Antibody Fv variants against the phosphocarrier protein NPr

The target was NPr from Pseudomonadota, a small phosphocarrier protein of the nitrogen-related phosphotransferase system. The site was a mostly helical surface, with a hydrophobic patch bordered by polar and charged residues.

Target sequence: MTPTKQKLKIVNIKGLHARASAKLVEVVESFDAEATVSHDGQSANADSIMGLLMLAASNGSIIEVETRGPDADALGHAIAALVADKFGEGD

Starting Fv: VH: QVQLQQSGPRLVRPSQTLSLTCAISGDSITNSLAYWSWIRQSPSRGLEWLGRTRYGLKWKNDYAVSVKSRITVNPDTSRNQFTLQLNSVTPEDTALYYCARVAILDYGLSFDYWGQGTLVTVSS VL: QSALTQPASVSGSPGQSITISCTGTSSDVERLLAVSWYQQHPDKAPKVLLYDVSERPSGVSSRFSGSKSGNTASLTISGLQAEDQADYHCSSLADEHTQVFGGGTKLTVL

Structure prediction before any mutation:
């Protein structure tokens, strides 16, 4: 299985705050795959709300997302869609 | 209104296991926007976060490094409660033990509901 | 020793403003992520005053305010009242898995 790796721009006003991080974790948990998110030299497993919060990825930040496992491609697309949808925030 | 009701023994002998229960009303232990946590307090150490559990697709637990080798937090969905087990206790484990909910909010995290506290003494 | 440092005690007179500091002393904690503040009266469980540095839950007086600068977060109590005499605790993320509390500050109202 080849890991996927992509850069995504944070476009919601609040950035990767607590509720947005919880939504990202929920998406990751719905796939048979894992994800690592990186920002500014810091990395976190995307199964950890607190780990994602510690990345401090604000509006306009570029995050790197690596997905691994049987559903790596599908998870990668789902994460990109979530980020592009502003984590479901109407801003 | 959310309420956390604690129960368990108040005296434990050294080397035994401390076991406490926190019963939840007004919320579900399967609320995925909450952590269910244990904290203890002593005059010498102040408030000390011990560990937590959270419901997702799987239960996820995290523990403080200082107790990681001895602690287990167990959810019980059928009774809407969670327990603390702390193995191999010593007198340094004497403390006032609290359970608490940590709410996951838009801006951050909050220990917003606490149990009444249980003073546990570890002595021979 | 906690990675969050608070003064052991502070005091003030009724009507004055006082400030309690909370300083992150390690590389993980100095960023002061998700800082929250708790008031604890004797023989009572802590009660949340502020979260995310400065957000006030419903029912908490606007006399309580919070700020952060560098590696230090601050709780300010304006219009000090006798009922404010209590212990005050800060909390922050310690790492991706754990949280931490400061050592606590005893506020005496003179």
């Amino acid at each position: 299985m080849t890991p996927t790796k992509q850069k995504l721009k944070i476009v919601n006003i609040k950035g990767l705050h607590a509720r947005a991080s919880a939504k990202l974790v929920e998406v990751v948990e719905s796939f048979d795959a894992e994800a690592t998110v990186s920002h500014d030299g810091q990395s976190a497993n995307a199964d950890s709300i607190m780990g994602l919060l510690m990345l401090a990825a604000s509006n306009g930040s570029i995050i790197e997302v690596e997905t691994r496992g049987p559903d790596a491609d599908a998870l990668g697309h789902a994460i990109a869609a979530l980020v592009a949808d502003k984590f479901g925030e109407g801003d | 209104q959310v309420q956390l009701q604690q129960s368990g023994p108040r005296l434990v002998r050294p080397s035994q296991t401390l076991s406490l229960t926190c019963a939840i009303s007004g919320d579900s232990i399967t609320n995925s926007l909450a952590y269910w946590s244990w904290i203890r307090q002593s005059p010498s150490r102040g408030l000390e976060w011990l560990g937590r559990t959270r419901y997702g697709l799987k239960w996820k637990n995290d523990y403080a490094v200082s107790v990681k080798s001895r602690i287990t937090v167990n959810p019980d969905t059928s009774r809407n409660q969670f327990t603390l087990q702390l193995n191999s206790v010593t007198p340094e484990d004497t403390a006032l033990y609290y359970c608490a909910r940590v709410a996951i909010l838009d801006y951050g995290l909050s220990f917003d509901y606490w149990g009444q506290g249980t003073l546990v003494t570890v002595s021979s | 020793q906690s990675a969050l440092t608070q003064p052991a005690s502070v005091s003030g007179s009724p009507g004055q403003s006082i400030t309690i500091s909370c300083t992150g002393t390690s590389s993980d904690v100095e960023r002061l992520l998700a800082v929250s503040w708790y008031q604890q009266h004797p023989d009572k469980a802590p009660k949340v005053l502020l979260y995310d540095v400065s957000e006030r839950p419903s029912g908490v007086s606007s006399r309580f305010s919070g700020s952060k600068s560098g590696n230090t977060a601050s709780l300010t109590i304006s219009g000090l009242q006798a009922e404010d005499q209590a212990d005050y605790h800060c909390s922050s993320l310690a790492d991706e898995h754990t949280q931490v509390f400061g050592g606590g500050t005893k506020l005496t109202v003179l």

All structures and effects described here came from comparing computed models, and none was measured. Numbering is sequential along each chain, not by an antibody scheme. Binder residues are marked heavy or light, and all others belong to NPr. Each variant was made from the incumbent, the best design up to that point, and compared with it.

In the starting design, light Leu33, light Leu93, light Gln99 and heavy Leu109 covered the patch formed by NPr's Met50, Leu53 and Met54. CDR-H3 also lay along the stretch from Lys14 to Arg19, while CDR-H2 reached Glu29, Asp47 and Ile49.

The first variant, with leucine in place of heavy Tyr35 and valine in place of light Glu96, was predicted to bind more weakly. The tyrosine, in CDR-H1, had only grazed Ile49 and Met50, while the glutamate, in CDR-L3, had hydrogen-bonded through its backbone to Ser48. The variant could not be placed reliably on NPr, so its contacts offered no explanation.

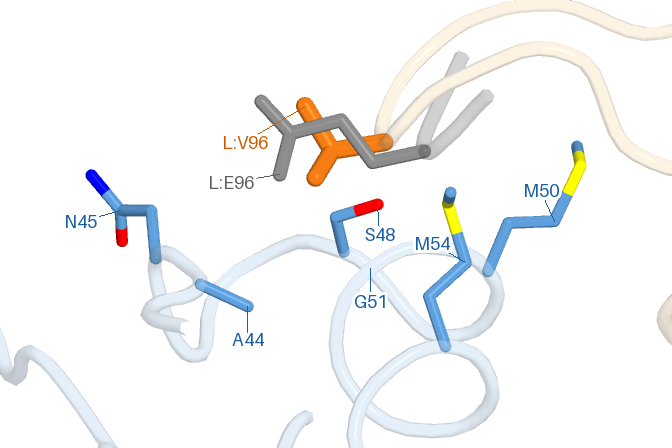
Valine in place of light Glu96, with the old side chain gray, the new one orange and NPr residues, including Ser48 and Gly51, blue. Dashes in these pictures mark polar contacts in a single prediction; the description keeps to bonds found in a majority of the models.

Serine in place of heavy Gly56, again with valine in place of light Glu96, gave a poorer predicted binder. The glycine, in CDR-H2, had sat just within reach of Glu29. No dependable pose emerged, and suspicion fell on the shared valine, although neither pairing isolated it.

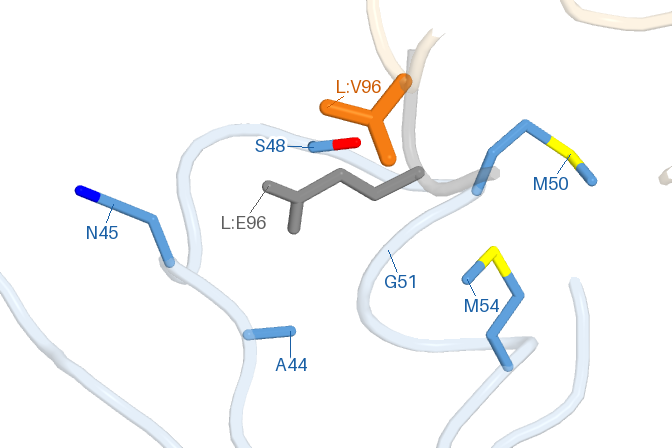
Valine in place of light Glu96, near NPr's Asn45, Ser48 and Gly51.

With tryptophan in place of light Leu93, predicted affinity was lower. This CDR-L3 leucine had rested against Met50 and Leu53. The new pose was uncertain, but a plausible reading is that the rigid indole was too bulky for a space that suited an aliphatic side chain.

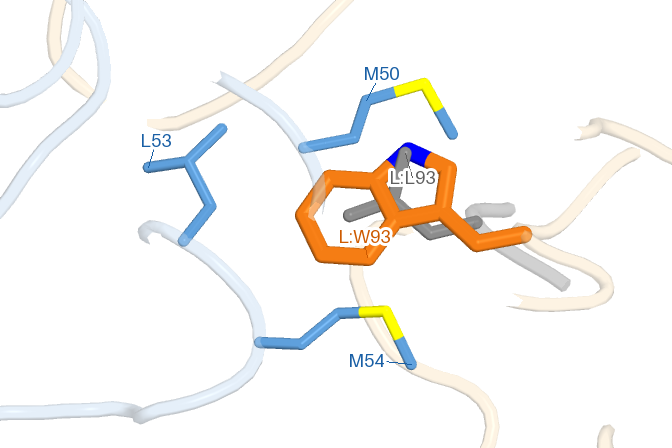
Tryptophan in place of light Leu93, beside NPr's Met50, Leu53 and Met54.

Tryptophan in place of heavy Tyr35 and leucine in place of light Asp95 made the modelled interaction far weaker. Both original residues had skirted the hydrophobic patch, the tyrosine by Ile49 and Met50 and the CDR-L3 aspartate by Met50 and Met54. The more hydrophobic pair yielded no trustworthy pose, and their effects could not be separated.

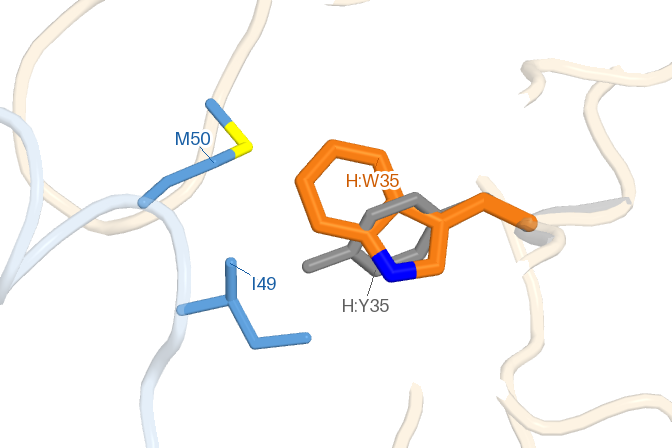
Tryptophan in place of heavy Tyr35, laid onto the earlier design's pose near NPr's Ile49 and Met50.

Histidine in place of heavy Lys60 and methionine in place of heavy Tyr107 left predicted affinity about the same. In CDR-H2, the lysine's hydrogen bond to the Asp47 backbone gave way to one from histidine to Glu29. In CDR-H3, methionine lay against Lys14 as tyrosine had, and elsewhere light Glu96 gained contact with Gly51. The exchange appeared even, and the starting design remained the incumbent.

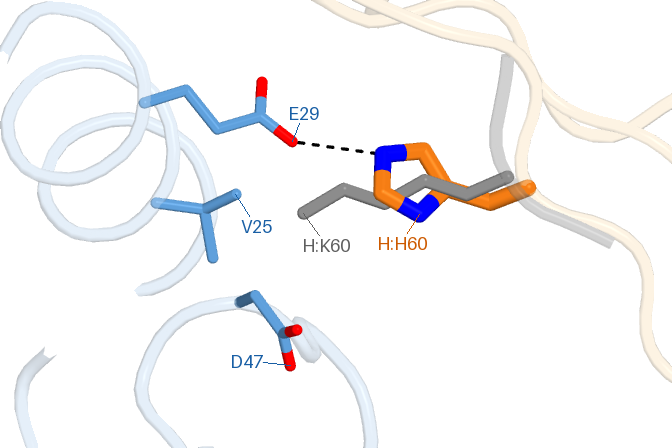
Histidine in place of heavy Lys60, with NPr's Val25, Glu29 and Asp47.

A variant combining tryptophan in place of light Leu93 with leucine in place of light Asp95 was less likely to bind, by the model. These CDR-L3 positions had faced Met50, Leu53 and Met54, but the altered loop had no reliable placement. The added leucine evidently did not rescue the tryptophan.

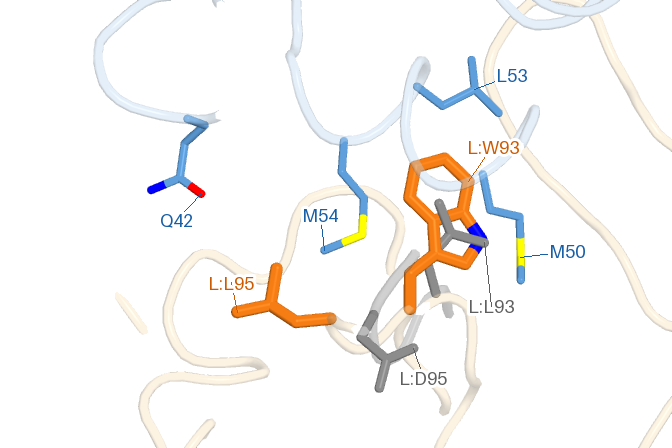
Tryptophan in place of light Leu93 and leucine in place of light Asp95, near NPr's Met50, Leu53 and Met54.

Serine in place of heavy Gly56 and isoleucine in place of light Leu93 produced a better predicted binder. Serine hydrogen-bonded to Glu29, and isoleucine reached Met54 while keeping the contacts with Met50 and Leu53. Heavy Leu57 also settled against Glu26, and heavy Lys58 against Glu29. Either the new hydroxyl or the fuller hydrophobic fit could have been responsible, and both substitutions passed into the new incumbent.

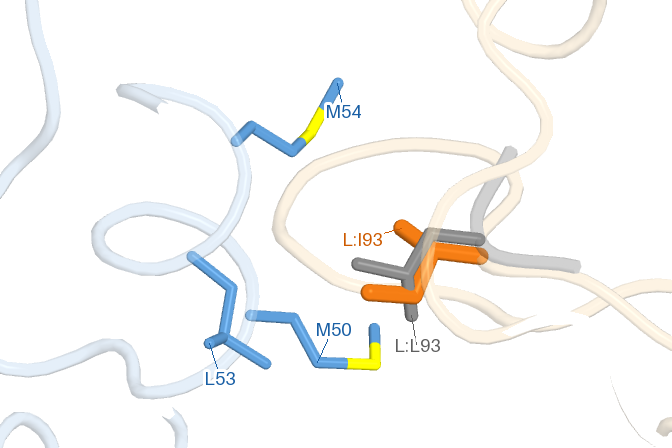
Isoleucine in place of light Leu93, beside NPr's Met50, Leu53 and Met54.

With serine in place of light Arg31, the modelled interaction was essentially unchanged. The CDR-L1 arginine had hydrogen-bonded to Gln42 and the Met54 backbone, whereas serine made no lasting contact. Those bonds apparently added little, perhaps because ordering a long, flexible side chain has its own cost. The incumbent kept its arginine.

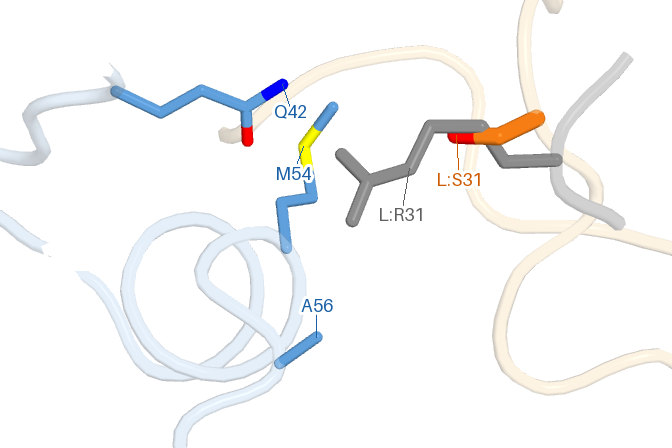
Serine in place of light Arg31, with NPr's Gln42, Met54 and Ala56.

Valine in place of light Glu96, now on its own, lowered predicted affinity. The backbone bond to Ser48 survived and valine touched Gly51, but heavy Leu57 lost contact with Glu26, as did heavy Lys60 with Glu29. A nonpolar side chain branched close to the backbone may have suited this polar edge poorly and shifted the Fv.

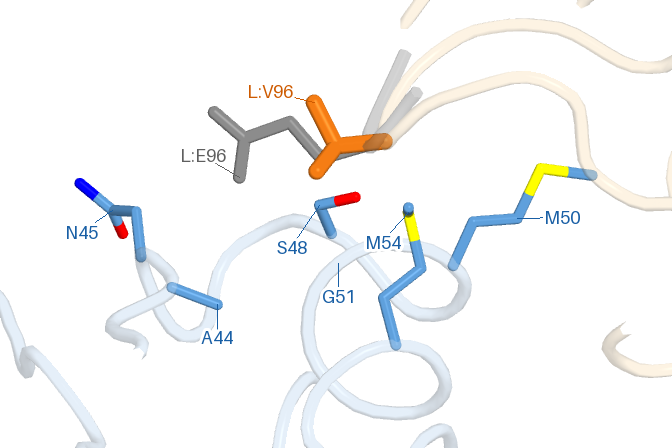
Valine in place of light Glu96, with NPr's Asn45, Ser48 and Gly51.

The variant with serine in place of heavy Tyr107 and tyrosine in place of light Leu33 was predicted to bind more tightly, and became the incumbent. In CDR-L1, tyrosine kept leucine's contact with Met54 and added a hydrogen bond to its backbone, which a leucine side chain cannot make. Serine gave up the contact with Lys14 and only brushed His17. Heavy Leu105 gained a backbone-to-backbone bond with Arg19 and heavy Leu109 reached Leu53, while the losses included the bond from light Arg31 to Met54. Neither substitution could be credited alone.

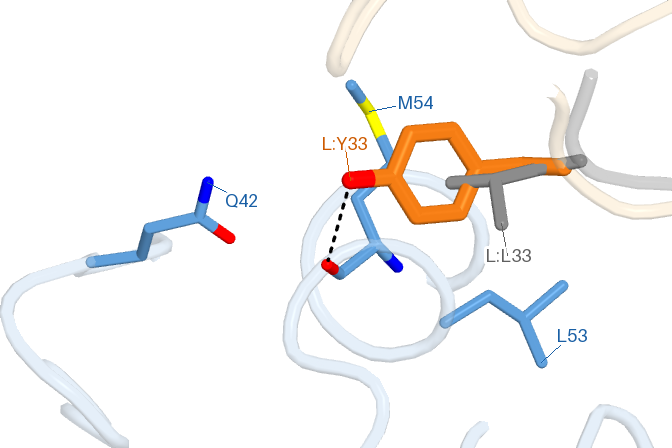
Tyrosine in place of light Leu33, near NPr's Gln42, Leu53 and Met54.

Phenylalanine in place of heavy Leu57 and arginine in place of light Tyr33 weakened the modelled interaction. Phenylalanine lay across Glu26, Glu29 and Ser30 but lacked the leucine's backbone hydrogen bond to Glu29. Arginine reproduced the tyrosine's contacts with Met54. The cost may have come from the missing bond or from trading a rigid ring for a flexible, charged chain beside the hydrophobic patch.

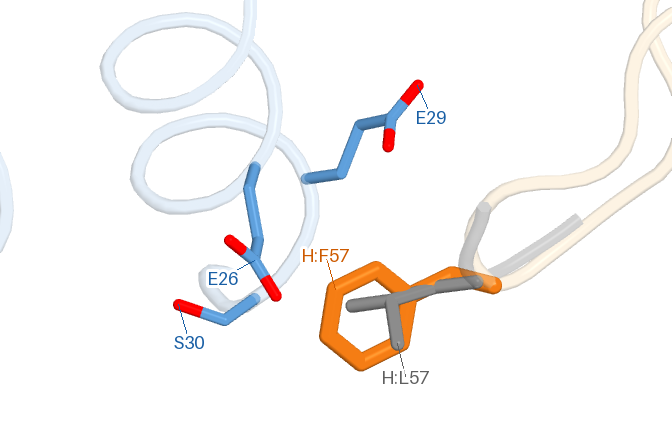
Phenylalanine in place of heavy Leu57, beside NPr's Glu26, Glu29 and Ser30.

Arginine in place of heavy Leu57 and glutamine in place of light Glu96 made little difference to predicted affinity, and neither was kept. Arginine preserved the leucine's contacts, including the bond to Glu29, and added a hydrogen bond to the Glu26 backbone. Glutamine held the bond to Ser48 but lost contact with Gly51. A negative charge therefore seemed dispensable at light position 96.

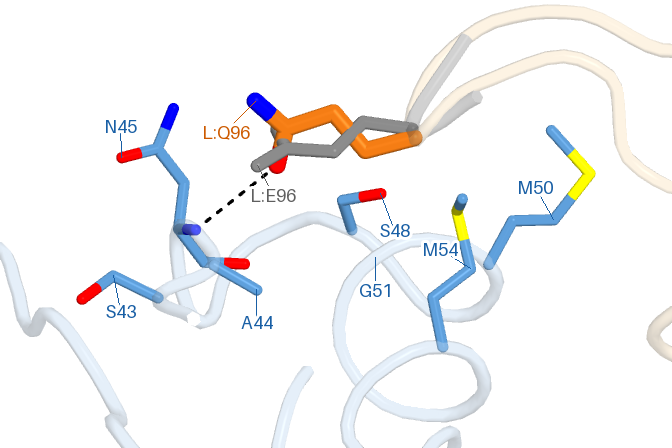
Glutamine in place of light Glu96, near NPr's Asn45, Ser48 and Gly51.

Isoleucine in place of heavy Leu109 was about as likely to bind, by the model, and was not carried forward. The CDR-H3 leucine had pressed on Met50 and Leu53, while its isomer merely skimmed Ala18 and Met50. Heavy Leu105 lost its bond to Arg19, and heavy Asp106 came near the like-charged Glu89. A new contact between heavy Tyr35 and Met50 may have partly compensated.

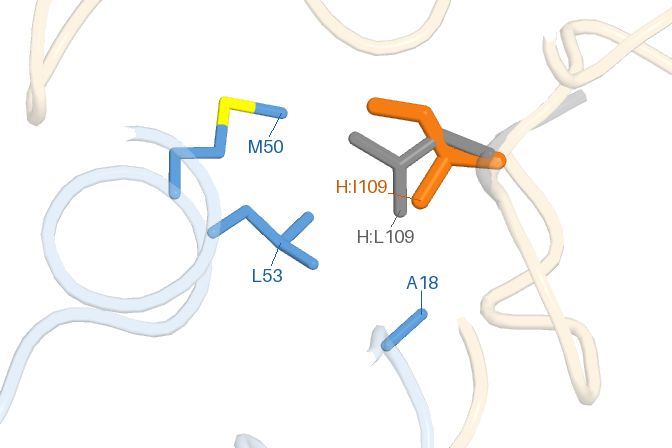
Isoleucine in place of heavy Leu109, with NPr's Ala18, Met50 and Leu53.

With valine in place of heavy Gly108 and isoleucine in place of light Glu96, predicted affinity was far lower. The CDR-H3 glycine had lightly touched Ala18, and the glutamate had met Ser48 and Gly51. The model found no convincing pose. Isoleucine may have shared valine's drawback at light position 96, and CDR-H3 may have needed glycine's small size or flexibility.

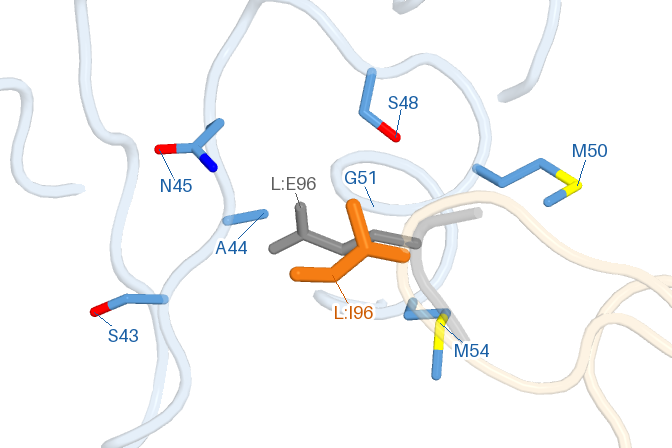
Isoleucine in place of light Glu96, laid onto the earlier design's pose near NPr's Asn45, Ser48 and Gly51.

Isoleucine in place of heavy Tyr35 strengthened the modelled interaction and joined the incumbent. The contacts did not explain this: tyrosine had been marginal to Ile49 and Met50, isoleucine made no consistent contact, and heavy Lys60 lost its bond to the Asp47 backbone. An indirect effect on the neighboring loops was possible. Leucine and tryptophan had been tried here only alongside other substitutions, so they gave no clean comparison.

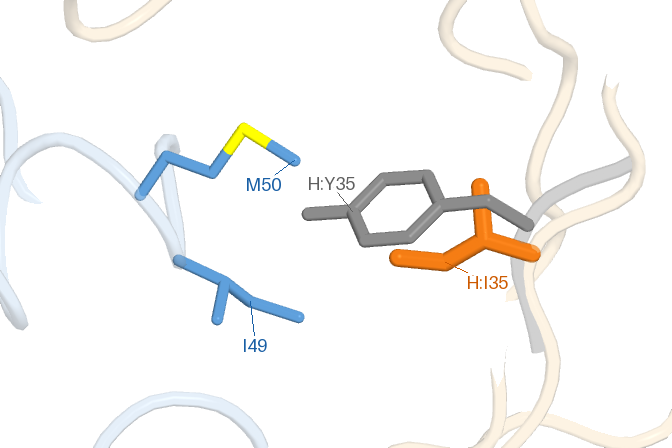
Isoleucine in place of heavy Tyr35, with NPr's Ile49 and Met50.

Glutamine in place of light Ala34 and tryptophan in place of light Gln99 raised predicted affinity, and both were kept. In CDR-L1, glutamine reached Leu53 where the short alanine had made no regular contact. In CDR-L3, tryptophan took over the contact with Met50, while heavy Arg52 and heavy Leu109 drew away from that residue. Aromatic rings often pair well with methionine, but either substitution could have supplied the gain.

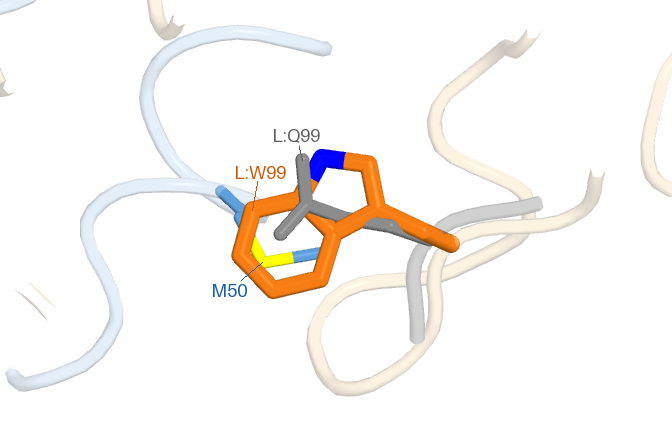
Tryptophan in place of light Gln99, beside NPr's Met50.

Lysine in place of heavy Arg52 and proline in place of heavy Ile104 gave a much poorer predicted binder. The CDR-H2 lysine, like the arginine, hardly met Met50. The CDR-H3 isoleucine had lain against Ala18 and Ile49 and bonded through its backbone to Arg19, whereas proline touched Ala18 and Ala22 without that bond. Contacts shifted elsewhere too, with heavy Arg54 leaving Ile49 for a salt bridge to Glu29. Proline's constrained backbone was the likelier cause, though it was not tested alone.

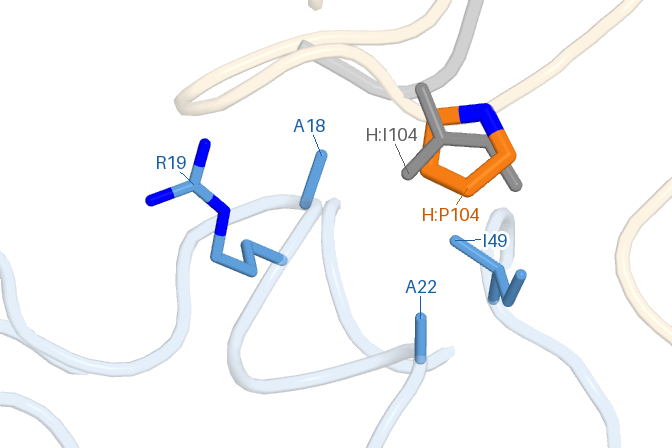
Proline in place of heavy Ile104, with NPr's Ala18, Arg19, Ala22 and Ile49.

The best design overall carried heavy Ile35, heavy Ser56, heavy Ser107, light Tyr33, light Gln34, light Ile93 and light Trp99. It was predicted to bind far more tightly than the start, and its interface was modelled with confidence.

Final Fv: VH: QVQLQQSGPRLVRPSQTLSLTCAISGDSITNSLAIWSWIRQSPSRGLEWLGRTRYSLKWKNDYAVSVKSRITVNPDTSRNQFTLQLNSVTPEDTALYYCARVAILDSGLSFDYWGQGTLVTVSS VL: QSALTQPASVSGSPGQSITISCTGTSSDVERLYQVSWYQQHPDKAPKVLLYDVSERPSGVSSRFSGSKSGNTASLTISGLQAEDQADYHCSSIADEHTWVFGGGTKLTVL

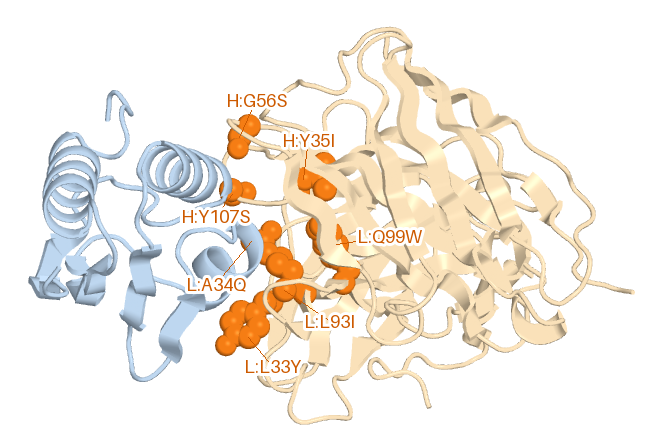
The whole final complex, with NPr pale blue, the Fv pale orange and the side chains that differ from the start as orange spheres.

The predictions favored a binder that covered NPr's Met50, Leu53 and Met54 closely. An aliphatic side chain at light position 93 spanned the patch, with aromatic light Trp99 on Met50, light Gln34 and heavy Leu109 on Leu53, and light Tyr33 on Met54 while hydrogen-bonding to Gln42. Around the patch, the favored design met Glu29 with the small, polar heavy Ser56, and paired heavy Lys60 with Asp47 and heavy Asp106 with Lys14. It also kept backbone bonds from heavy Leu57 to Glu29, heavy Ile104 to Arg19 and light Glu96 to Ser48. Isoleucine was preferred to tyrosine at heavy position 35, the only gain traced to a single substitution, and light position 96 accepted a long polar side chain, charged or neutral.

The predictions argued for avoiding tryptophan at light position 93 and valine at light position 96. On the less certain evidence of paired substitutions, they also disfavored tryptophan at heavy 35, phenylalanine at heavy 57, proline at heavy 104, valine at heavy 108, arginine at light 33, leucine at light 95 and isoleucine at light 96.